Designing a minibinder against a YbjN domain-containing protein from Oscillatoriales

The target, a YbjN domain-containing protein: MDLKFYSHSIFATLATTILSLIVVPEMSLATPVKTPLLQRESSQVNFRGQTPSATEAGAEYIVYMQDKNDQVRGLVYIQNSDIGACFQGNYQSATRQIENLTYAYPVMGDEEVKGWEMNVSNQSLDVEDYSHTFTANQISEGAQDWFNHCVELFN

The starting binder: MIFSLEEIDALGLDELIEYGREAARAARERIEESGEEEDPEDFEELRLRLFFIVMRLRQLKRSGNLSAREEEIVEALLEEALDVLREFIR

Co-folded model of the target and the binder:
């Protein structure tokens, strides 16, 4: 039995990122002004999924921004749900994997979300698990907001 | 028993399969018991952990070290876990 669950309702609302400012620590209040990704010469947004449709409910997707040093920041998620996590890492073109991963997701408190948990993972993300490629303008509105938050969280 | 992401990353194949089956069963039972209203704490953490289990199972499949039987078991568990996660679609 899960004894540590708490305050998910605030998290569910934050899936749209409208309330992300409430659960994100002091860093989130500063991140909007710290997102100078357009100042880098060749940052690219990659959007991939496991199904042919870019917005299939219940399907899994990955969205990440890759800079010229192959550092990535992004979101892995299930469409039309609160299921997902922000991540950062390094893209390895030879293996097509994102390594040195840190995931971020809301921290459950006693009665409220207290912030975000960040956990280093020794496993990689294989972008080929998401074999269908889409253009960034196909990202749903909710996922776009979530992705923007993830990019700012790791800026 | 609830494992953190770090603990899920550390599980071996047999442990991950056992944990994944229990997590999927627990989530399905909570969905059936809930019916109308969701218990926010239990459902949110349970579905996030199930999602990380799915990602971990895929990584193990990619490793190429699974026997044919192990691959069959992992594929069945992936299908079950993803079916459970789809119950949370809005």
């Amino acid at each position: 039995m899960d004894l540590k669950f708490y305050s998910h309702s605030i998290f569910a609302t934050l899936a749209t990122t409208i309330l992300s400012l409430i659960v994100v620590p002091e860093m989130s209040l500063a991140t909007p002004v710290k997102t100078p990704l357009l100042q880098r010469e060749s940052s690219q947004v990659n959007f991939r999924g496991q199904t042919p449709s870019a917005t299939e409910a219940g399907a899994e997707y990955i969205v990440y921004m890759q800079d010229k040093n192959d550092q990535v920041r992004g979101l892995v998620y299930i469409q039309n749900s609160d299921i997902g996590a922000c991540f950062q890492g390094n893209y390895q073109s030879a293996t097509r994997q994102i390594e040195n991963l840190t995931y971020a997701y809301p921290v459950m408190g006693d009665e409220e979300v207290k912030g975000w948990e960040m956990n280093v993972s020794n496993q990689s993300l294989d972008v080929e698990d998401y074999s269908h490629t889409f253009t960034a303008n196909q990202i749903s509105e909710g996922a776009q907001d979530w992705f923007n938050h993830c990019v700012e969280l790791f800026n | 028993m609830i494992f953190s992401l770090e603990e899920i990353d550390a599980l071996g194949l047999d442990e991950l399969i056992e944990y994944g089956r229990e997590a999927a069963r627990a989530a399905r039972e909570r969905i059936e018991e809930s019916g109308e209203e969701e218990d926010p704490e239990d459902f949110e953490e349970l579905r996030l952990r199930l999602f990380f289990i799915v990602m971990r199972l895929r990584q193990l499949k990619r490793s190429g070290n699974l026997s044919a039987r192990e691959e069959e078991i992992v594929e069945a568990l992936l299908e079950e876990a993803l079916d459970v996660l789809r119950e949370f679609i809005r």

All structures and outcomes described here were predicted by computer, and none was tested by experiment.

The first candidate made the swap D9→E in helix 1 of the binder. The predicted effect was strongly negative compared with the template, the best design so far, which at this point was the starting binder. D9 had rested against target S121 and hydrogen-bonded to it, whereas the glutamate version could not be placed reliably on the target. Glutamate keeps the charge but is one carbon longer, so side-chain reach may have mattered here.

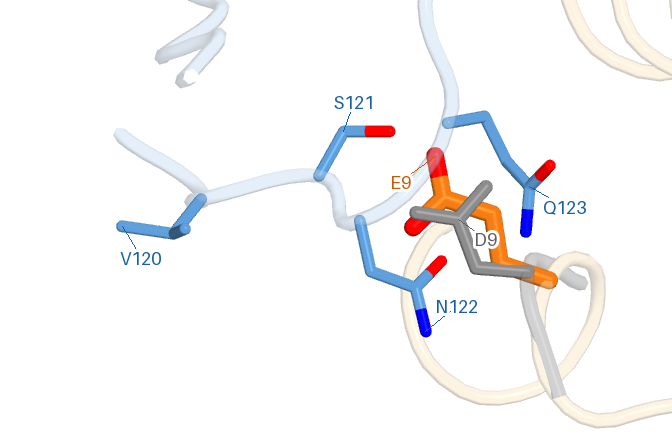
D9→E overlaid on the template's pose near target S121, N122 and Q123, with the old side chain gray, the new one orange and target residues blue. In every panel, a dashed line is a polar contact in that particular model; the description keeps to bonds found in a majority of the models.

The second candidate paired M1→I, at the binder's N-terminus, with I89→R in helix 4. The calculation strongly disfavored it. M1 had made no lasting contact, but I89 had lain against target A57, G58 and N80, and after the swaps the binding arrangement was uncertain. A long, charged arginine may have fitted that patch poorly, although the two swaps were not separated.

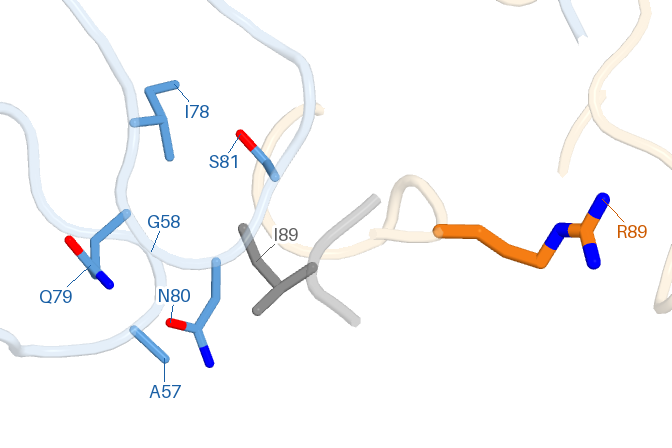
I89→R overlaid on the template's pose, beside target A57, G58 and N80.

Next came R58→N in helix 3, and its predicted effect was negative. The arginine had formed a salt bridge with target E60 and a hydrogen bond with target Q50. With asparagine, no dependable model of the complex emerged. A short, neutral amide cannot form a salt bridge, which suggested that this site called for length, positive charge or both.

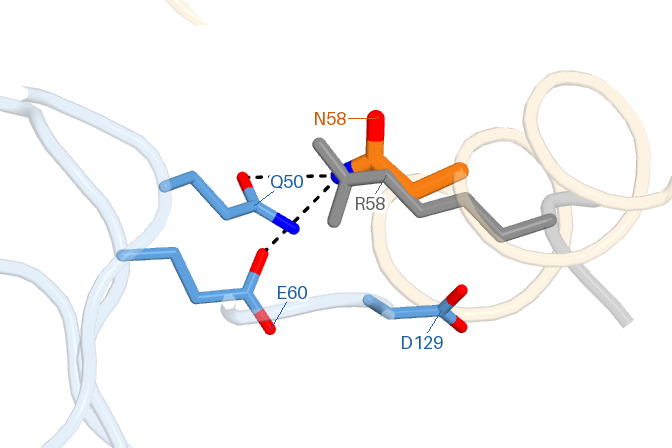
R58→N with target Q50, E60 and D129.

The fourth candidate, E45→L with F52→L, both in helix 3, was heavily disfavored. E45 had no steady partner on the target, while F52 had nestled against target A85, Y103 and Y105. The variant's position on the target was unresolved. Leucine is hydrophobic but lacks a flat ring to set against tyrosines, a plausible cause, though E45→L may also have contributed.

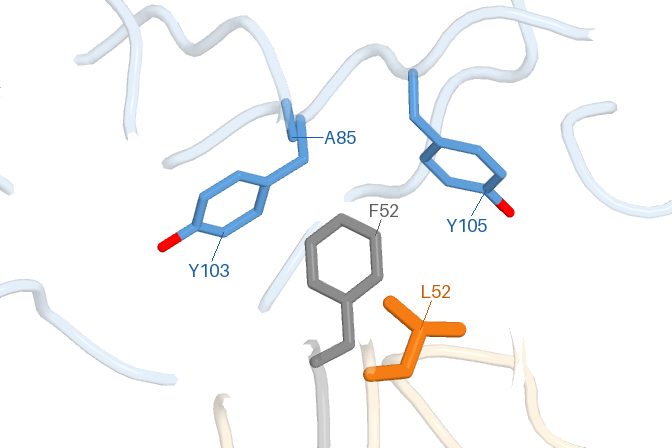
F52→L with target A85, Y103 and Y105.

Swapping L48→Y in helix 3 left the prediction about level, and the template was retained. Leucine had touched target Y105. Tyrosine also reached target I83, G84 and P106 and hydrogen-bonded to the G84 backbone. However, the binder shifted, and its D9, F52 and I89 lost their packing against target S121, A85 and A57, respectively. Losses elsewhere appeared to cancel the local gain.

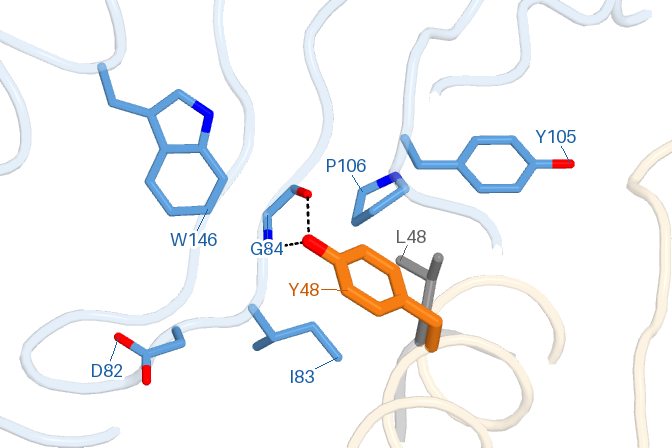
L48→Y with target I83, G84, Y105 and P106.

The sixth candidate combined L5→S in helix 1 with Q59→M in helix 3, for a large negative predicted effect. L5 had leaned on target Y103 and N119, and Q59 had met target Q123 while hydrogen-bonding to the backbone of target S124. Serine offers little hydrophobic surface, and methionine lacks glutamine's amide. Either loss could explain why no trustworthy placement was found.

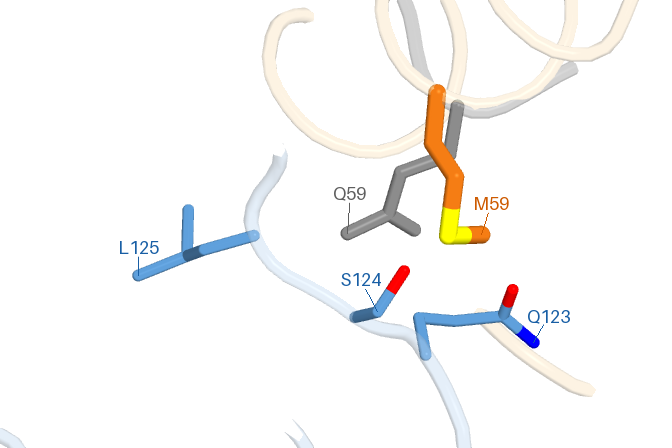
Q59→M overlaid on the template's pose, near target Q123, S124 and L125.

E44→N and R62→M, both in helix 3, made up the seventh candidate, which the calculation disfavored. E44 had touched target F11 and sat near the like charge of target D82. Asparagine instead contacted target V107 and M108, bonding to the M108 backbone. R62 had formed salt bridges with target D126 and D129 and a hydrogen bond to the target's S124 backbone, whereas methionine merely rested against target Q50 and D129. The binder also moved, separating its F51 from target V76 and its F52 from target A85. These losses may have outweighed any relief of repulsion at position 44.

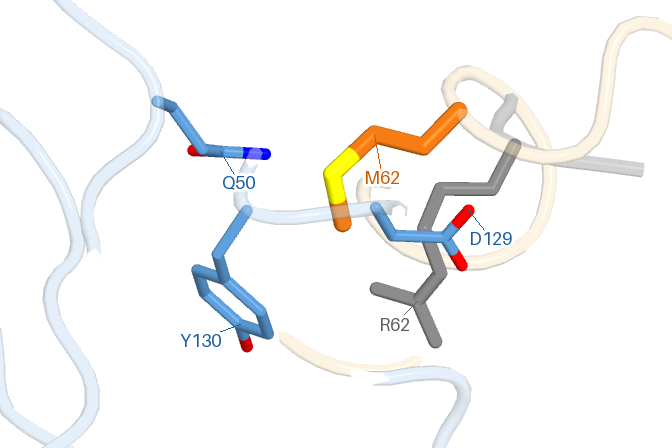
R62→M near target Q50, D129 and Y130, with the old binder overlaid on the new pose.

The eighth candidate carried M1→L at the N-terminus and R47→L in helix 3. The predicted effect was neutral, so it was not adopted. Position 1 still had no regular contact. L47 gave up the salt bridge to target D82 but stayed against target I83. As the binder shifted, its L5 moved from target Y103 to Y105, and its F52 lost touch with that same Y105. The salt bridge seemed dispensable in this setting.

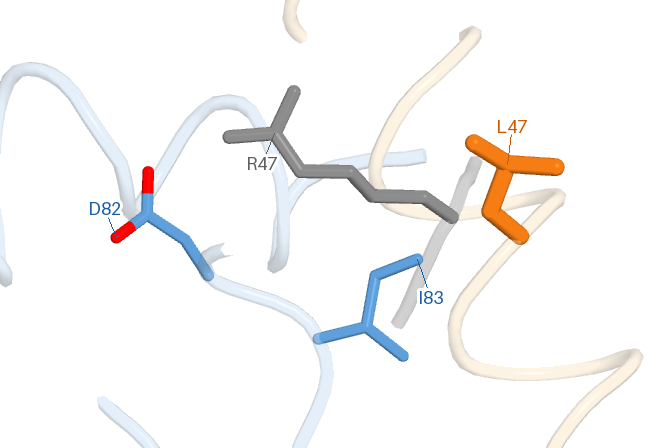
R47→L with target D82 and I83.

For D9→S in helix 1 together with L46→E in helix 3, the predicted effect was sharply negative. The complex could not be modelled with confidence. Serine may have been too short to reproduce the bond from D9 to target S121. L46 had no persistent target contact, but replacing a leucine with a charge could have disturbed the binder's own fold, so the cause remained open.

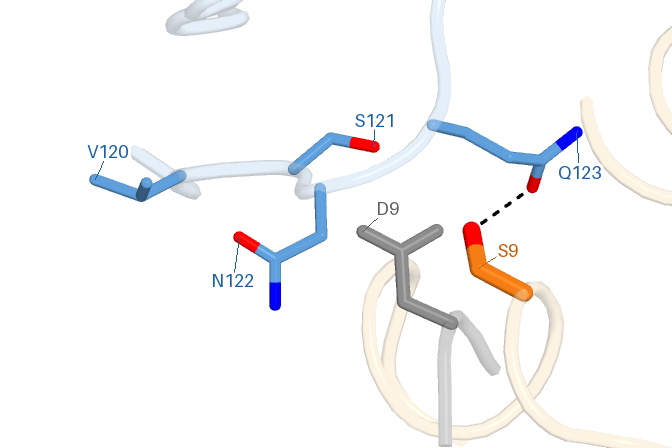
D9→S with target V120, S121, N122 and Q123.

The tenth candidate joined E38→R, in a binder loop, to R47→Y in helix 3 and was disfavored by the calculation. E38 had no stable contact to lose, while R47 had engaged target D82 and I83. No convincing arrangement was found for the variant. Since leucine had been tolerated at position 47, the bulky ring or the loop's charge reversal was a likelier cause than the missing salt bridge.

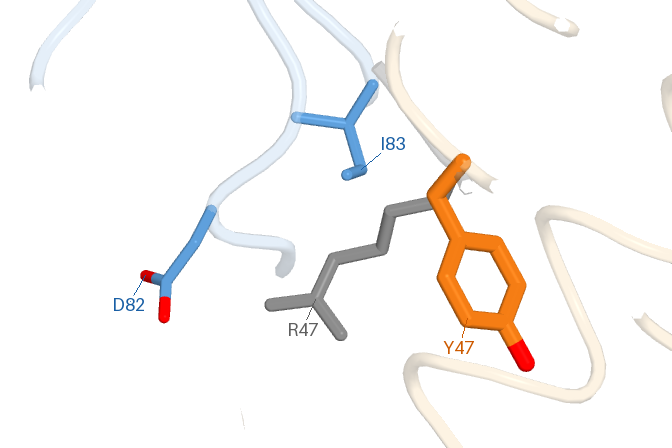
R47→Y with target D82 and I83.

The eleventh candidate was L85→H in helix 4. Its predicted effect was positive, and it became the template. Leucine had contacted target I78 and I83, and histidine kept only I78. Elsewhere, binder R86 gained a salt bridge with target E56, binder F3 reached target Y105 and binder R58 met target D129, while binder R47 lost its bridge to target D82. The histidine's own contacts did not explain the gain. The more polar ring perhaps let helix 4 settle more favorably.

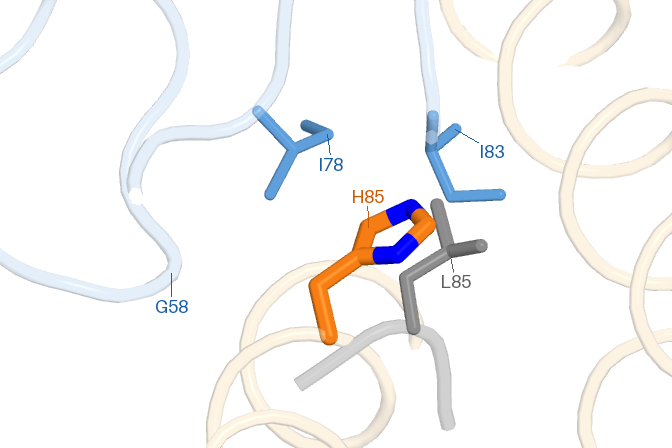
L85→H with target G58, I78 and I83.

On that template, I89→A in helix 4 and R90→Q at the C-terminus were favored by the calculation, and both were carried forward. I89 had been touching target A57, G58, N80 and S81. Alanine retained A57 and N80, and binder H85 now reached target G58. R90 had lacked a steady contact, and glutamine only grazed target A57. A small residue at position 89 may have allowed a closer fit, consistent with the earlier arginine result, but neither swap was tested alone.

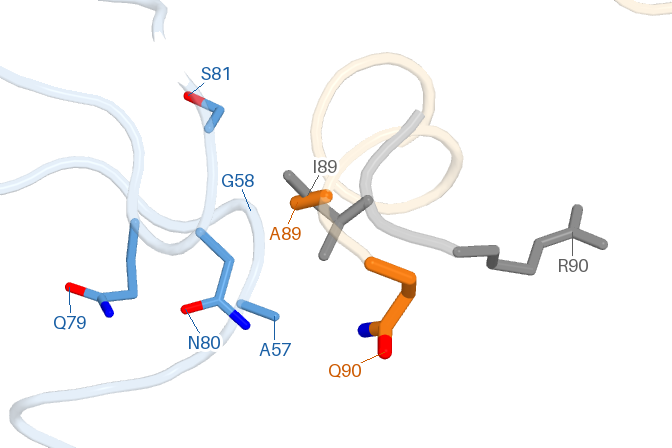
I89→A and R90→Q with target A57, G58, N80 and S81.

The thirteenth candidate introduced E44→Y and Q59→N in helix 3. With a positive predicted effect, it took over as the template. Tyrosine removed the negative charge beside target D82, lay against target D82, I83, P106 and M108, and hydrogen-bonded to the P106 backbone. Binder R47 regained its salt bridge with target D82, and binder E41 reached target M108. The shorter N59 let go of target Q123 but still bonded to target S124. Binder D9 also lost target Q123, and binder F51 lost target Y77. Trading repulsion for aromatic packing was a plausible explanation, though the credit belonged to the pair.

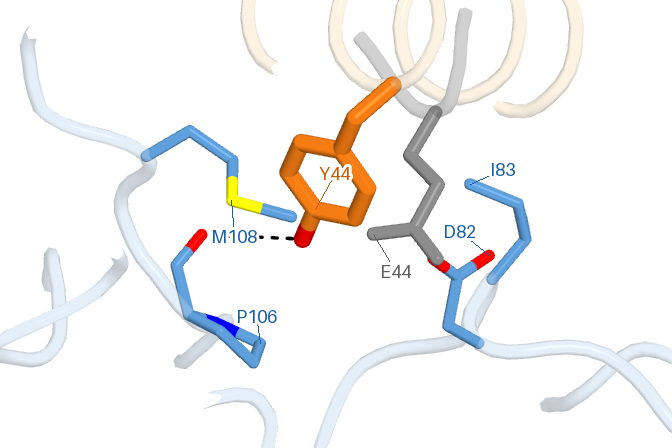
E44→Y with target D82, I83, P106 and M108.

Y44→F with R47→A, both in helix 3, had a negative predicted effect and was set aside. Phenylalanine kept the tyrosine's packing partners but, lacking the hydroxyl, lost the bond to target P106. Alanine still touched target I83 but could not pair with target D82. Because that salt bridge had been lost before without evident harm, the hydroxyl or the smaller size of residue 47 may have mattered more.

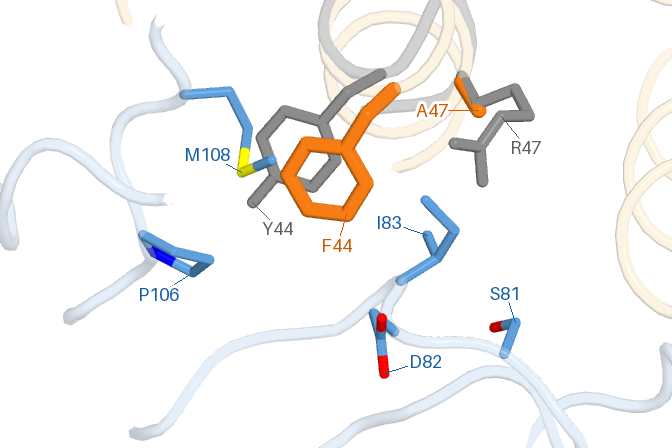
Y44→F and R47→A with target D82, I83, P106 and M108.

The fifteenth candidate, R56→Y in helix 3, made essentially no predicted difference, and the template stood. Arginine had lain against target Q123 and hydrogen-bonded to it. Tyrosine kept the packing but bonded to target S121 instead. Binder D9 lost its own bond to S121 and gained a backbone hydrogen bond with target N122, so the swap appeared mainly to exchange partners.

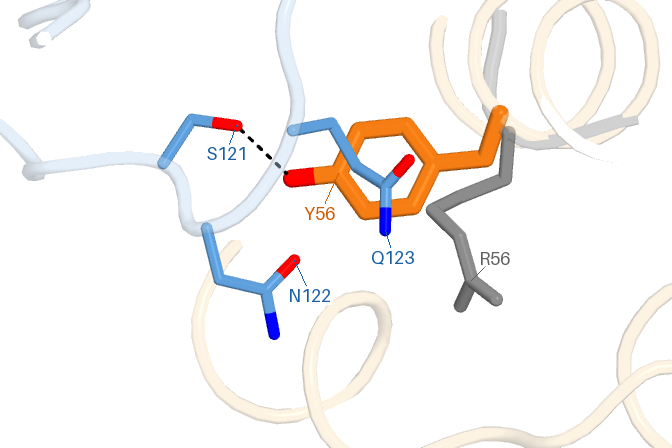
R56→Y with target S121, N122 and Q123.

The best design overall was the thirteenth candidate, which carried E44→Y, Q59→N, L85→H, I89→A and R90→Q. The calculation strongly favored it over the starting binder and modelled its interface with confidence.

Its sequence: MIFSLEEIDALGLDELIEYGREAARAARERIEESGEEEDPEDFYELRLRLFFIVMRLRNLKRSGNLSAREEEIVEALLEEALDVHREFAQ

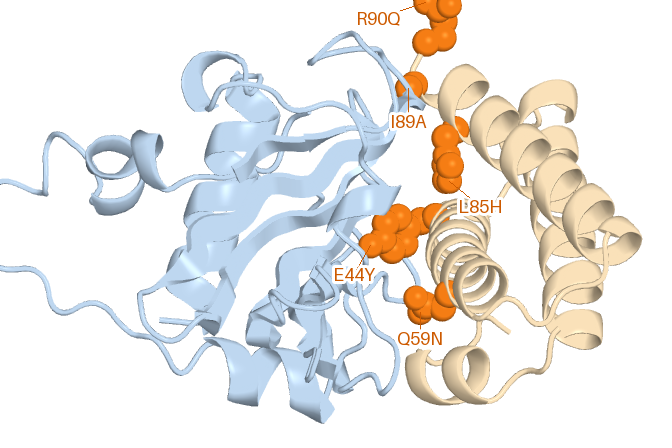
The whole final complex, with the target pale blue, the binder pale orange and the side chains that differ from the start as orange spheres.

For this target, the predictions favored a hydrophobic face on binder helix 3, where L48, F51, F52 and M55 covered target V76, I78, I83, Y103 and Y105, supported by L5 from helix 1. Around that face they favored long, positive side chains at binder positions 58 and 62, opposite target E60 and D126, and an aspartate at 9, near target S121. Tyrosine at binder position 44 and asparagine at 59, both bonding to the target's backbone, were favored as a pair. At the binder's C-terminal end, the preference was for histidine at 85 and for a small residue at 89 together with glutamine at 90.

The clearest swaps to avoid, by these predictions, were lengthening binder D9 and replacing R58 with a short, neutral residue. Paired swaps also argued, less directly, against losing the ring at 52, the hydrophobic side chain at 5, the charge at 62 or the hydroxyl at 44, and against arginine at 89. Tyrosine at 48 or 56 made new contacts but brought no predicted benefit.